Scientist: The target is nucleoid-associated protein FYJ51_07090 from Erysipelotrichaceae: MDMQRLMQQAQQMQRKLAKIEEELDATIYEGKNNGVEVKVNGKNEVTEVSIDEDLLDKENKDMLQDMVMLAVNDAQAKAKADREAKMGSVTQGVRMPGM

The starting binder is this nanobody: DVQLVESGGGLVQPGGSLRLSCAASGRTSSNNAMGWFRQAPGKEREFVVAISSKGITYDAVSLEGRFTISRDNAKNTVYLQINSLRPEDTAVYYCASTNGKSFSLRRYGKELDYWGQGTLVTVSS

Modelled complex:
Amino acid sequence: MDMQRLMQQAQQMQRKLAKIEEELDATIYEGKNNGVEVKVNGKNEVTEVSIDEDLLDKENKDMLQDMVMLAVNDAQAKAKADREAKMGSVTQGVRMPGM
Amino acid sequence: DVQLVESGGGLVQPGGSLRLSCAASGRTSSNNAMGWFRQAPGKEREFVVAISSKGITYDAVSLEGRFTISRDNAKNTVYLQINSLRPEDTAVYYCASTNGKSFSLRRYGKELDYWGQGTLVTVSS
């Protein structure tokens, strides 16, 4: 009874987490820094980069590289936060080994 | 040479606002990129916001847009407007400038050409 209940609970949690993972994989997160916009999905893939035309000057090279870096990090932080919020609500009562 | 002098620091209550100034003198071109950094007690200096020679700005995203830089080229002065102040914003705020070159965060905490002495902002708890 104890072992079978634990296995059923683990399987149910695994199904919930897999559905959440599928939903996160399809979610688009947007990061910005003024004239730079980046979109990432829940699989950590950059799906779009947009750069305002007035930034396309060779004198802006270092600044543009900084802005892209900041925009990507912004999008990834949002994706990480959303994953943690959704996964955390399911795993709150159960601690995995090494966590 | 170039001298940067910050002013406007002080004690403020949470939720308040403060405007810092950074006056540049000497051989500084009004076209140099400039920025603001801060250092809280026991922490490393961190980027706040920068303005390019052409007036384009970018900031540390973790500050949630509460920090705005502006420039008055006629006075060789940049300003930092700080809104919705929080206790964690307590720090010494430093102005920095390049020597005619682009500002680069990838060399963050490294050799920007000129730094001010800093102005202390304290947000009461």
């Amino acid at each position: 009874m104890d072992m079978q209940r634990l296995m059923q609970q683990a399987q149910q949690m695994q199904r919930k987490l897999a559905k959440i993972e599928e939903e996160l994989d399809a979610t688009i997160y947007e990061g910005k820094n003024n004239g730079v916009e980046v979109k990432v999905n829940g699989k950590n893939e950059v799906t779009e980069v947009s750069i305002d035309e007035d930034l396309l000057d060779k004198e802006n090279k270092d600044m543009l590289q900084d802005m892209v870096m900041l925009a990507v990090n912004d999008a990834q932080a949002k994706a990480k936060a959303d994953r943690e919020a959704k996964m955390g609500s399911v795993t709150q009562g159960v601690r995995m080994p090494g966590m | 040479d170039v001298q940067l002098v910050e002013s406007g620091g002080g004690l403020v209550q949470p939720g308040g606002s403060l405007r810092l100034s950074c006056a540049a003198s000497g051989r500084t071109s009004s076209n140099n990129a400039m920025g603001w950094f801060r250092q809280a007690p026991g922490k490393e200096r961190e980027f706040v916001v920068a303005i390019s020679s052409k007036g384009i700005t970018y900031d540390a995203v973790s500050l949630e847009g509460r920090f705005t830089i502006s420039r008055d080229n006629a006075k060789n002065t940049v300003y930092l407007q700080i809104n919705s102040l929080r206790p964690e914003d307590t720090a010494v705020y430093y102005c920095a400038s390049t020597n005619g070159k682009s500002f680069s965060l990838r060399r963050y905490g490294k050799e920007l050409d000129y730094w001010g002495q800093g102005t202390l902002v304290t947000v009461s708890s």

Numbering runs sequentially along each chain, with no antibody scheme. How does the nanobody sit?

Colleague: The structures and outcomes here are all computed, so they are plausible but untested by experiment. The nanobody meets a largely helical surface where acidic residues border a hydrophobic patch. In CDR2, I56 rests against target L55 and M63, while Y58 covers target M63, D66 and M67 and hydrogen-bonds to D66. Binder T57 and D59 make backbone hydrogen bonds with target N34 and N33, and binder K54 forms salt bridges with target D57 and E59.

In CDR3, L105 lies against target D66 and L70, and R106 and R107 pair with target D62. Framework V61 touches target D74.

Scientist: What happens with D59S in CDR2 and S102T in CDR3?

Colleague: The variant outperforms the start in silico and becomes the baseline. Binder S59 keeps the backbone bond to target N33. Position 102 trades a hydrogen bond with the target E59 backbone for contact with M63, and binder S53 gains a bond to E59. Shedding a negative charge near an acidic target may help, as may threonine's extra methyl, but their contributions can't be separated.

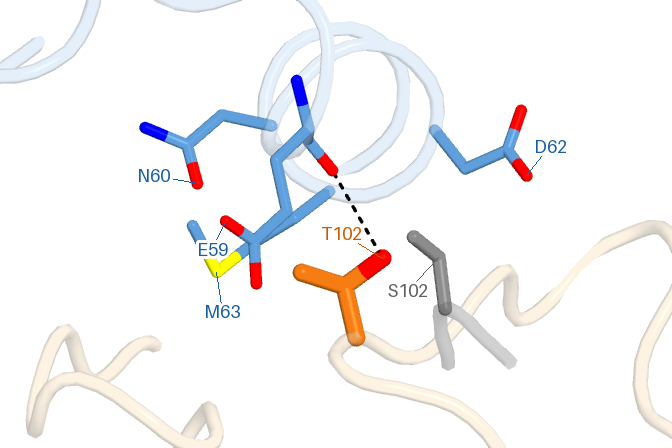
S102T is shown with the old side chain gray, the new one orange, and target E59, N60, D62 and M63 blue. Dashes in these pictures mark polar contacts in a single prediction; the text follows the consensus of the predictions, so the two can differ.

Scientist: And L105R with R107F, both in CDR3?

Colleague: Computed binding goes down sharply. In the baseline, L105 lies against target D66 and makes a backbone bond to it, while R107 pairs with target D62. The variant can't be placed reliably, so its contacts are unknown. Losing the leucine's fit, the salt bridge or both could be responsible.

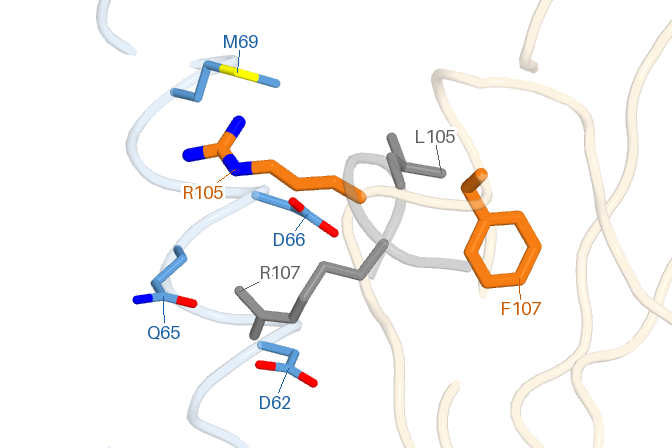
L105R and R107F appear with target D62, Q65, D66 and M69.

Scientist: What about F103N and Y108D in the same loop?

Colleague: That pair is far inferior by the score. Binder F103 only grazes target D62, M63 and D66, and Y108 has no stable target contact, so the old contacts explain little, and the new pose is uncertain. Replacing two aromatic rings with small polar groups might disturb the loop's shape.

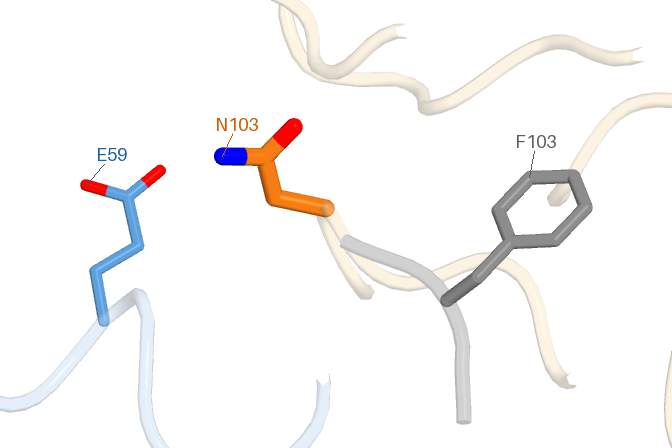
F103N is shown near target E59, with the variant laid onto the earlier design's pose.

Scientist: How does S59F with R107Y fare?

Colleague: It comes out about level, so the baseline stays. Binder F59 keeps the backbone bond to target N33 and leans on N34, while Y107 gives up the salt bridge to target D62. Nearby contacts shift both ways. Gains may offset losses, or that bridge may matter little.

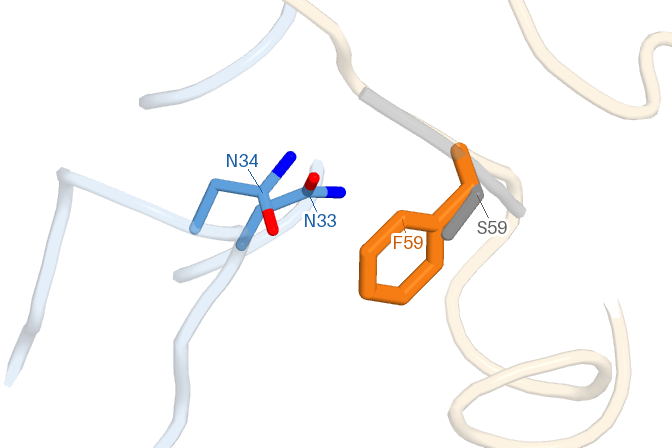
S59F is drawn beside target N33 and N34.

Scientist: And S59N alone?

Colleague: Computed binding is essentially unchanged, and serine stays. The backbone bond to target N33 persists, and binder T57 gains a hydrogen bond to target N34. A main-chain contact can plausibly survive several different side chains.

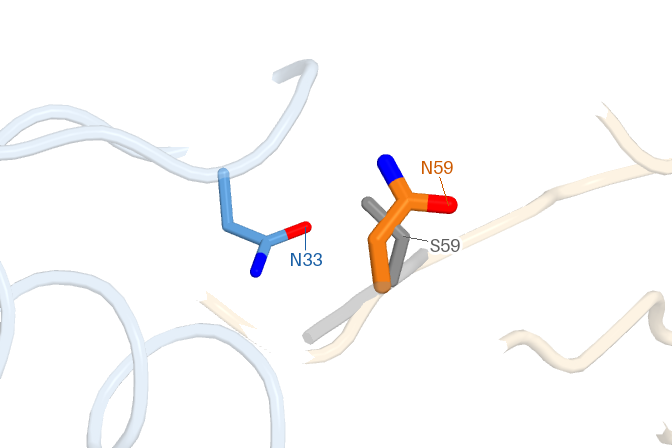
S59N is drawn beside target N33.

Scientist: What do S52F and K54N do in CDR2?

Colleague: Together they are expected to hurt. Binder S52 sits against target M63, and K54 pairs with target D57 and E59. No dependable pose emerges for the variant. Phenylalanine may crowd the site, and asparagine lacks the charge that complements those acids, but neither change is isolated.

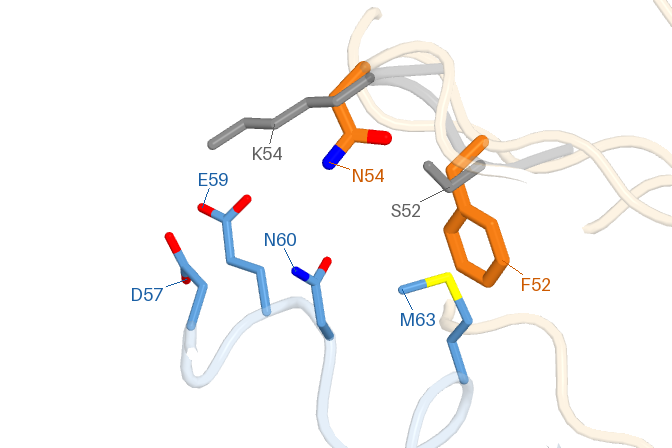
K54N and S52F appear with target D57, E59, N60 and M63.

Scientist: What about Y58I, also in CDR2?

Colleague: The modelled interaction gets stronger, making this the baseline. Isoleucine loses tyrosine's hydrogen bond to target D66 but still covers M63, D66, M67 and L70. Binder T57 and S59 gain hydrogen bonds to target N34, and binder F103 settles against target M63 as I56 and T102 leave it. The more compact hydrophobic side chain may let its neighbours seat better.

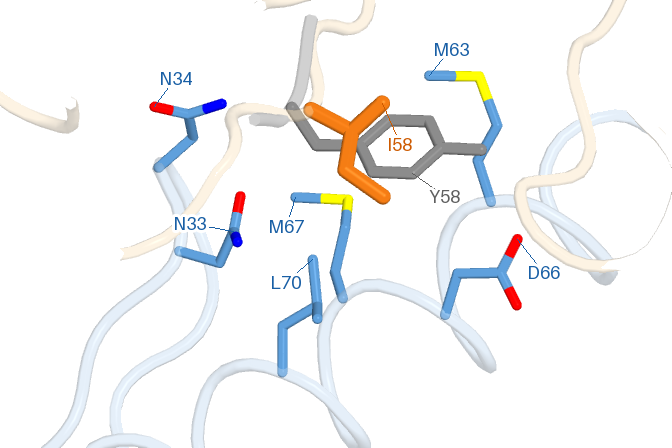
Y58I is shown among target N33, N34, M63, D66, M67 and L70.

Scientist: From there, T57K with I58L?

Colleague: The score hardly moves, and neither change is kept. Binder K57 loses threonine's hydrogen bonds to target N34, and L58 retains target D66, M67 and L70 but lets go of M63. The contacts don't explain why these losses cost so little.

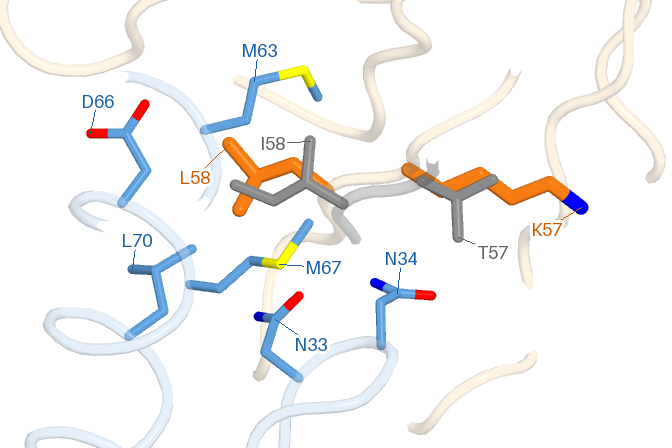
I58L and T57K appear with target N33, N34, M63, D66, M67 and L70.

Scientist: And I58V with S59T?

Colleague: This variant underperforms in silico. The shorter valine no longer reaches target L70. Binder T59 keeps the backbone bond to target N33 but loses serine's hydrogen bond to N34. Either loss could account for the decline.

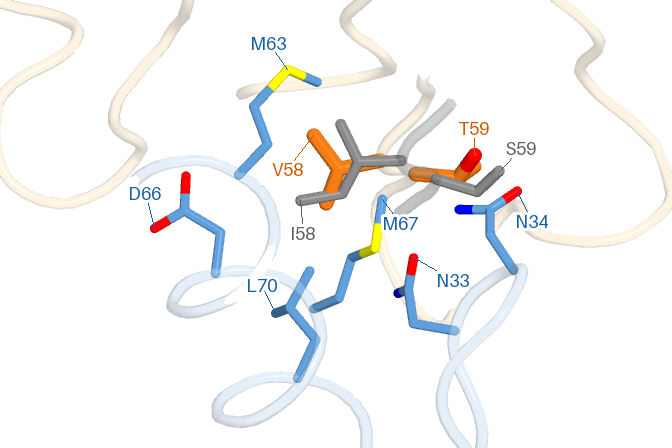
I58V and S59T appear with target N33, N34, M63, D66, M67 and L70.

Scientist: Back in CDR3, what comes of F103W and L105V?

Colleague: Computed binding goes down. Tryptophan meets target M63 as phenylalanine does, and valine keeps the contacts with target D66 but falls short of L70. That again suggests reaching L70 matters, although the larger ring at binder position 103 could also be a burden.

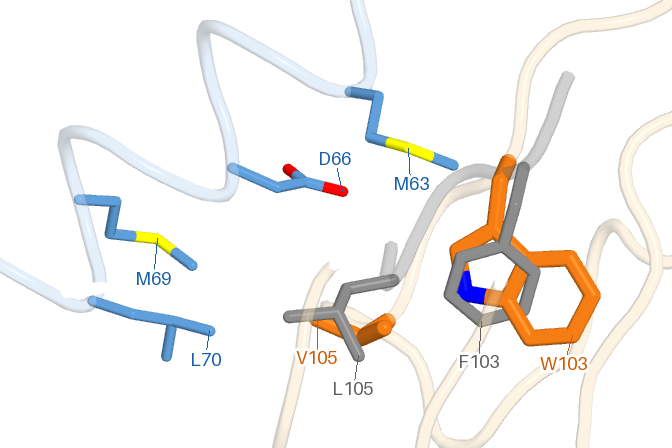
F103W and L105V are drawn with target M63, D66, M69 and L70.

Scientist: How about I56A in CDR2 with E111T in CDR3?

Colleague: The pair is superior by the score and becomes the baseline. Binder I56 rests on target L55, whereas alanine only brushes L55, N60 and M63. Binder S52 gains a hydrogen bond to target N60, and T102 gains one to target D62. Binder K54 loses its salt bridge with target E59 but now lies along D57.

Position 111 has no lasting target contact before or after. Trimming position 56 may let CDR2 resettle, and removing glutamate may ease long-range repulsion, so the credit can't be assigned.

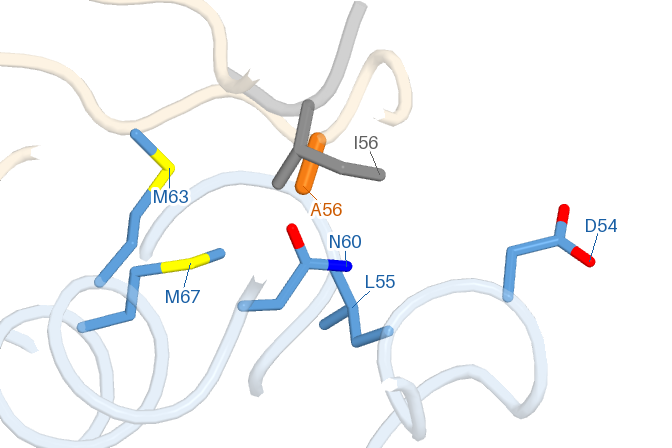
I56A is shown with target D54, L55, N60, M63 and M67.

Scientist: What happens with S52I and S59V?

Colleague: The modelled interaction gets much weaker. Both serines use hydrogen bonds in the baseline, S52 with target N60 and S59 with target N34. The replacements are branched and have no hydroxyl, so lost bonds or crowding are plausible causes, but the variant's placement is too uncertain to tell.

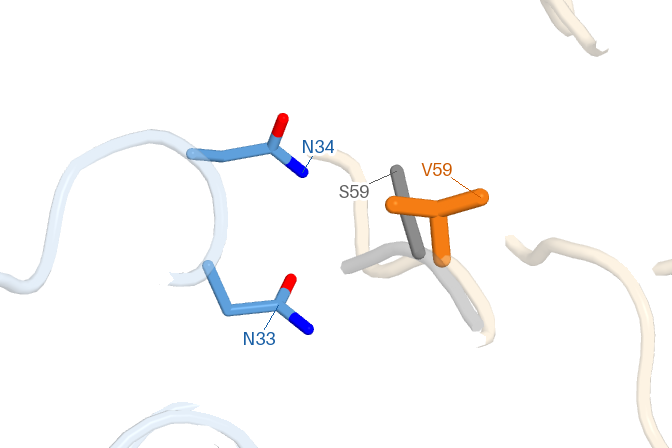
S59V is drawn beside target N33 and N34.

Scientist: And S104L in CDR3?

Colleague: It is expected to hurt. Serine only skims target D62 and D66, while leucine presses against D62. A greasy side chain probably shields that carboxylate from water without offering it a polar partner.

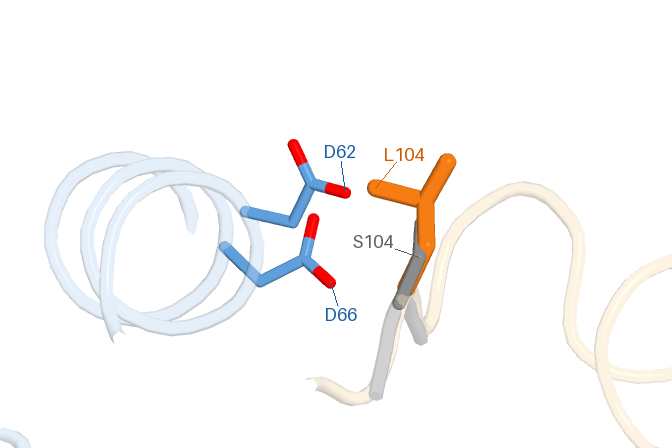
S104L is shown with target D62 and D66.

Scientist: What does K54H do?

Colleague: It is inferior by the score. Histidine lies against target D57 and E59 just as lysine does, so the contacts alone don't explain it. Charge is the likely difference: histidine is mostly neutral, whereas lysine attracts nearby acids even without a close salt bridge.

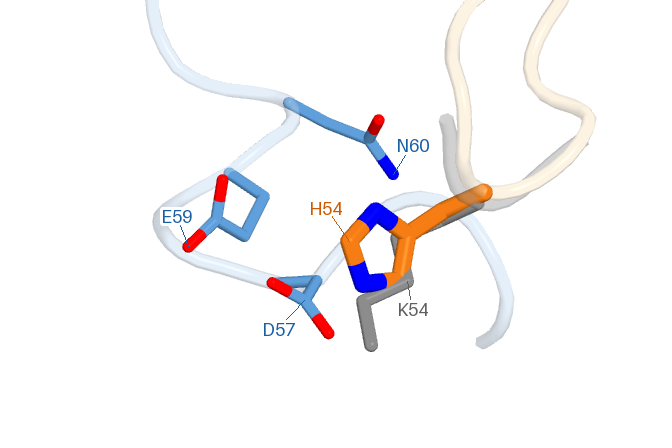
K54H appears with target D57, E59 and N60.

Scientist: How does F103E fare?

Colleague: It underperforms in silico. The ring's contact with target M63 disappears, and glutamate only grazes target D62. CDR3 rearranges: binder L105 loses its hold on target D66, while S104 and R107 take up contacts there. Those apparently don't repay swapping a hydrophobic group for an acid among acids.

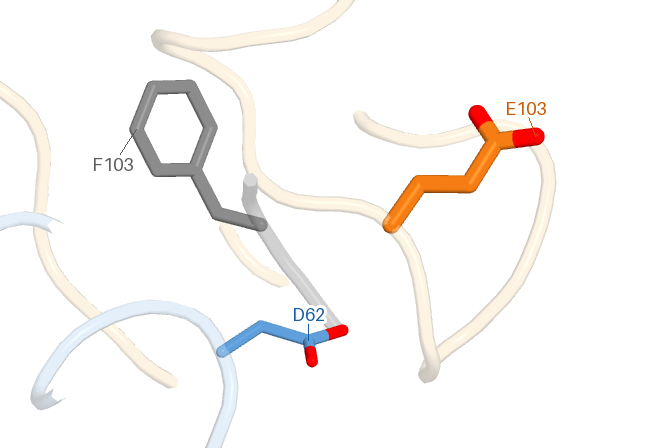
F103E is shown near target D62, with the old binder laid onto the new pose.

Scientist: And K54E together with F103M?

Colleague: Computed binding falls steeply. Binder E54 still touches target E59 but puts a negative charge close to D57. Binder M103 makes only glancing contact with target M63, and the contacts of binder T102 with target D62 and binder R106 with target M69 are lost. Repulsion fits the other results at position 54, though losing the ring may contribute.

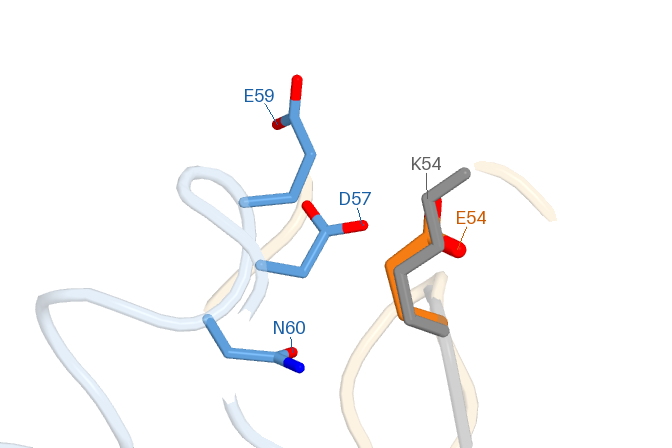
K54E appears with target D57, E59 and N60.

Scientist: What about S53V in CDR2?

Colleague: It is predicted to be neutral and isn't carried forward. Serine scarcely reaches target E59, and valine makes no consistent contact, so there seems to be little at stake here.

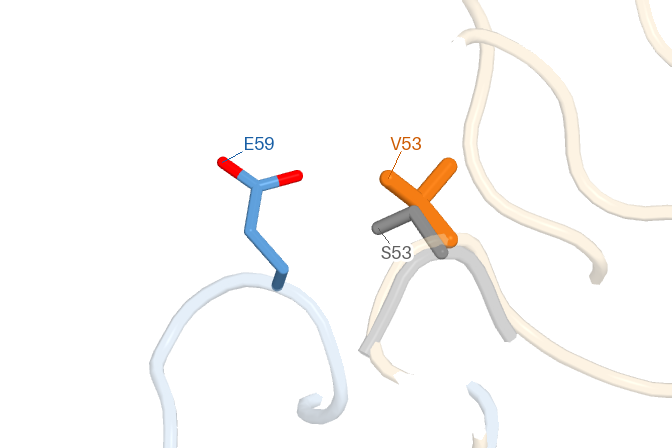
S53V is drawn near target E59.

Scientist: And S104R?

Colleague: It roughly ties with the baseline, which stays. Where serine only skims the surface, arginine lies against target D62 and forms a salt bridge with D66. However, binder R106 loses its own bridge to D66, so one arginine seems simply to take over from another.

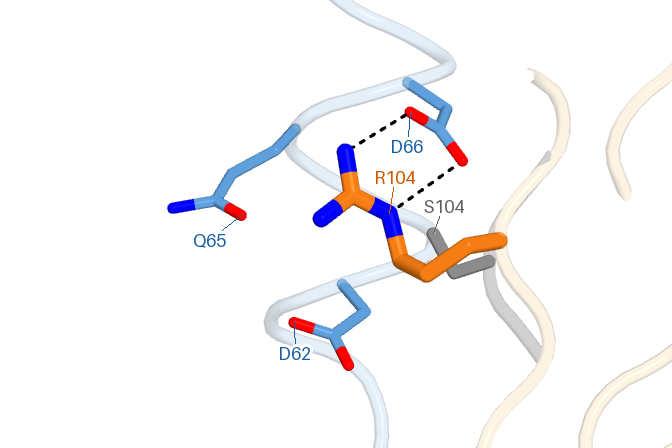
S104R is shown with target D62, Q65 and D66.

Scientist: Which design is best overall?

Colleague: The one carrying I56A, Y58I, D59S, S102T and E111T. It far outperforms the start in silico, with moderate confidence in its predicted interface. Its sequence is: DVQLVESGGGLVQPGGSLRLSCAASGRTSSNNAMGWFRQAPGKEREFVVAISSKGATISAVSLEGRFTISRDNAKNTVYLQINSLRPEDTAVYYCASTNGKTFSLRRYGKTLDYWGQGTLVTVSS

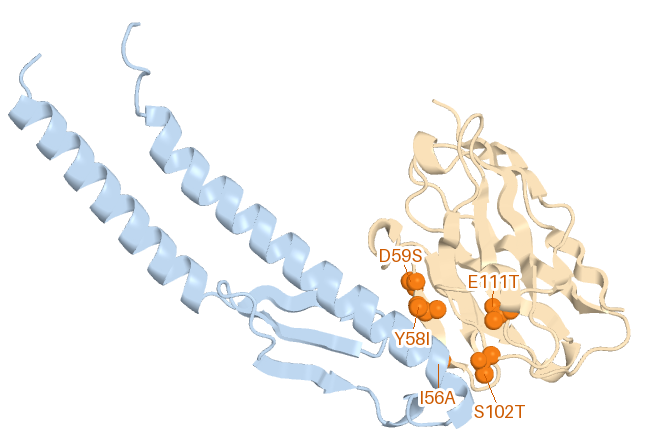
The whole final complex is shown with the target pale blue, the binder pale orange and the side chains that differ from the start as orange spheres.

Scientist: So what does this target want from a binder?

Colleague: The predictions favor hydrophobic cover for target M63, M67 and L70. On the binder, that means isoleucine over tyrosine at 58, phenylalanine at 103 and probably leucine at 105. Around these, small polar residues supply hydrogen bonds: S52 to target N60, T57 and S59 to the target N33 and N34 loop, and T102 to target D62. Positions 57 and 59 tolerate some substitutions. Framework V61 and E64 add contacts with target D74 and N34.

The predictions also favor positive charge facing the acids, with binder K54 beside target D57 and E59 and binder R106 paired with target D66, although another arginine at 104 adds nothing evident. Alanine at 56 and the removal of acids at 59 and 111 are supported only as parts of paired changes.

They disfavor losing the charge at binder position 54, an acid at 103 and leucine at 104. Less certainly, because those changes come in pairs, they also argue against bulky residues at 52 and against shortening 58 or 105 until it no longer reaches target L70.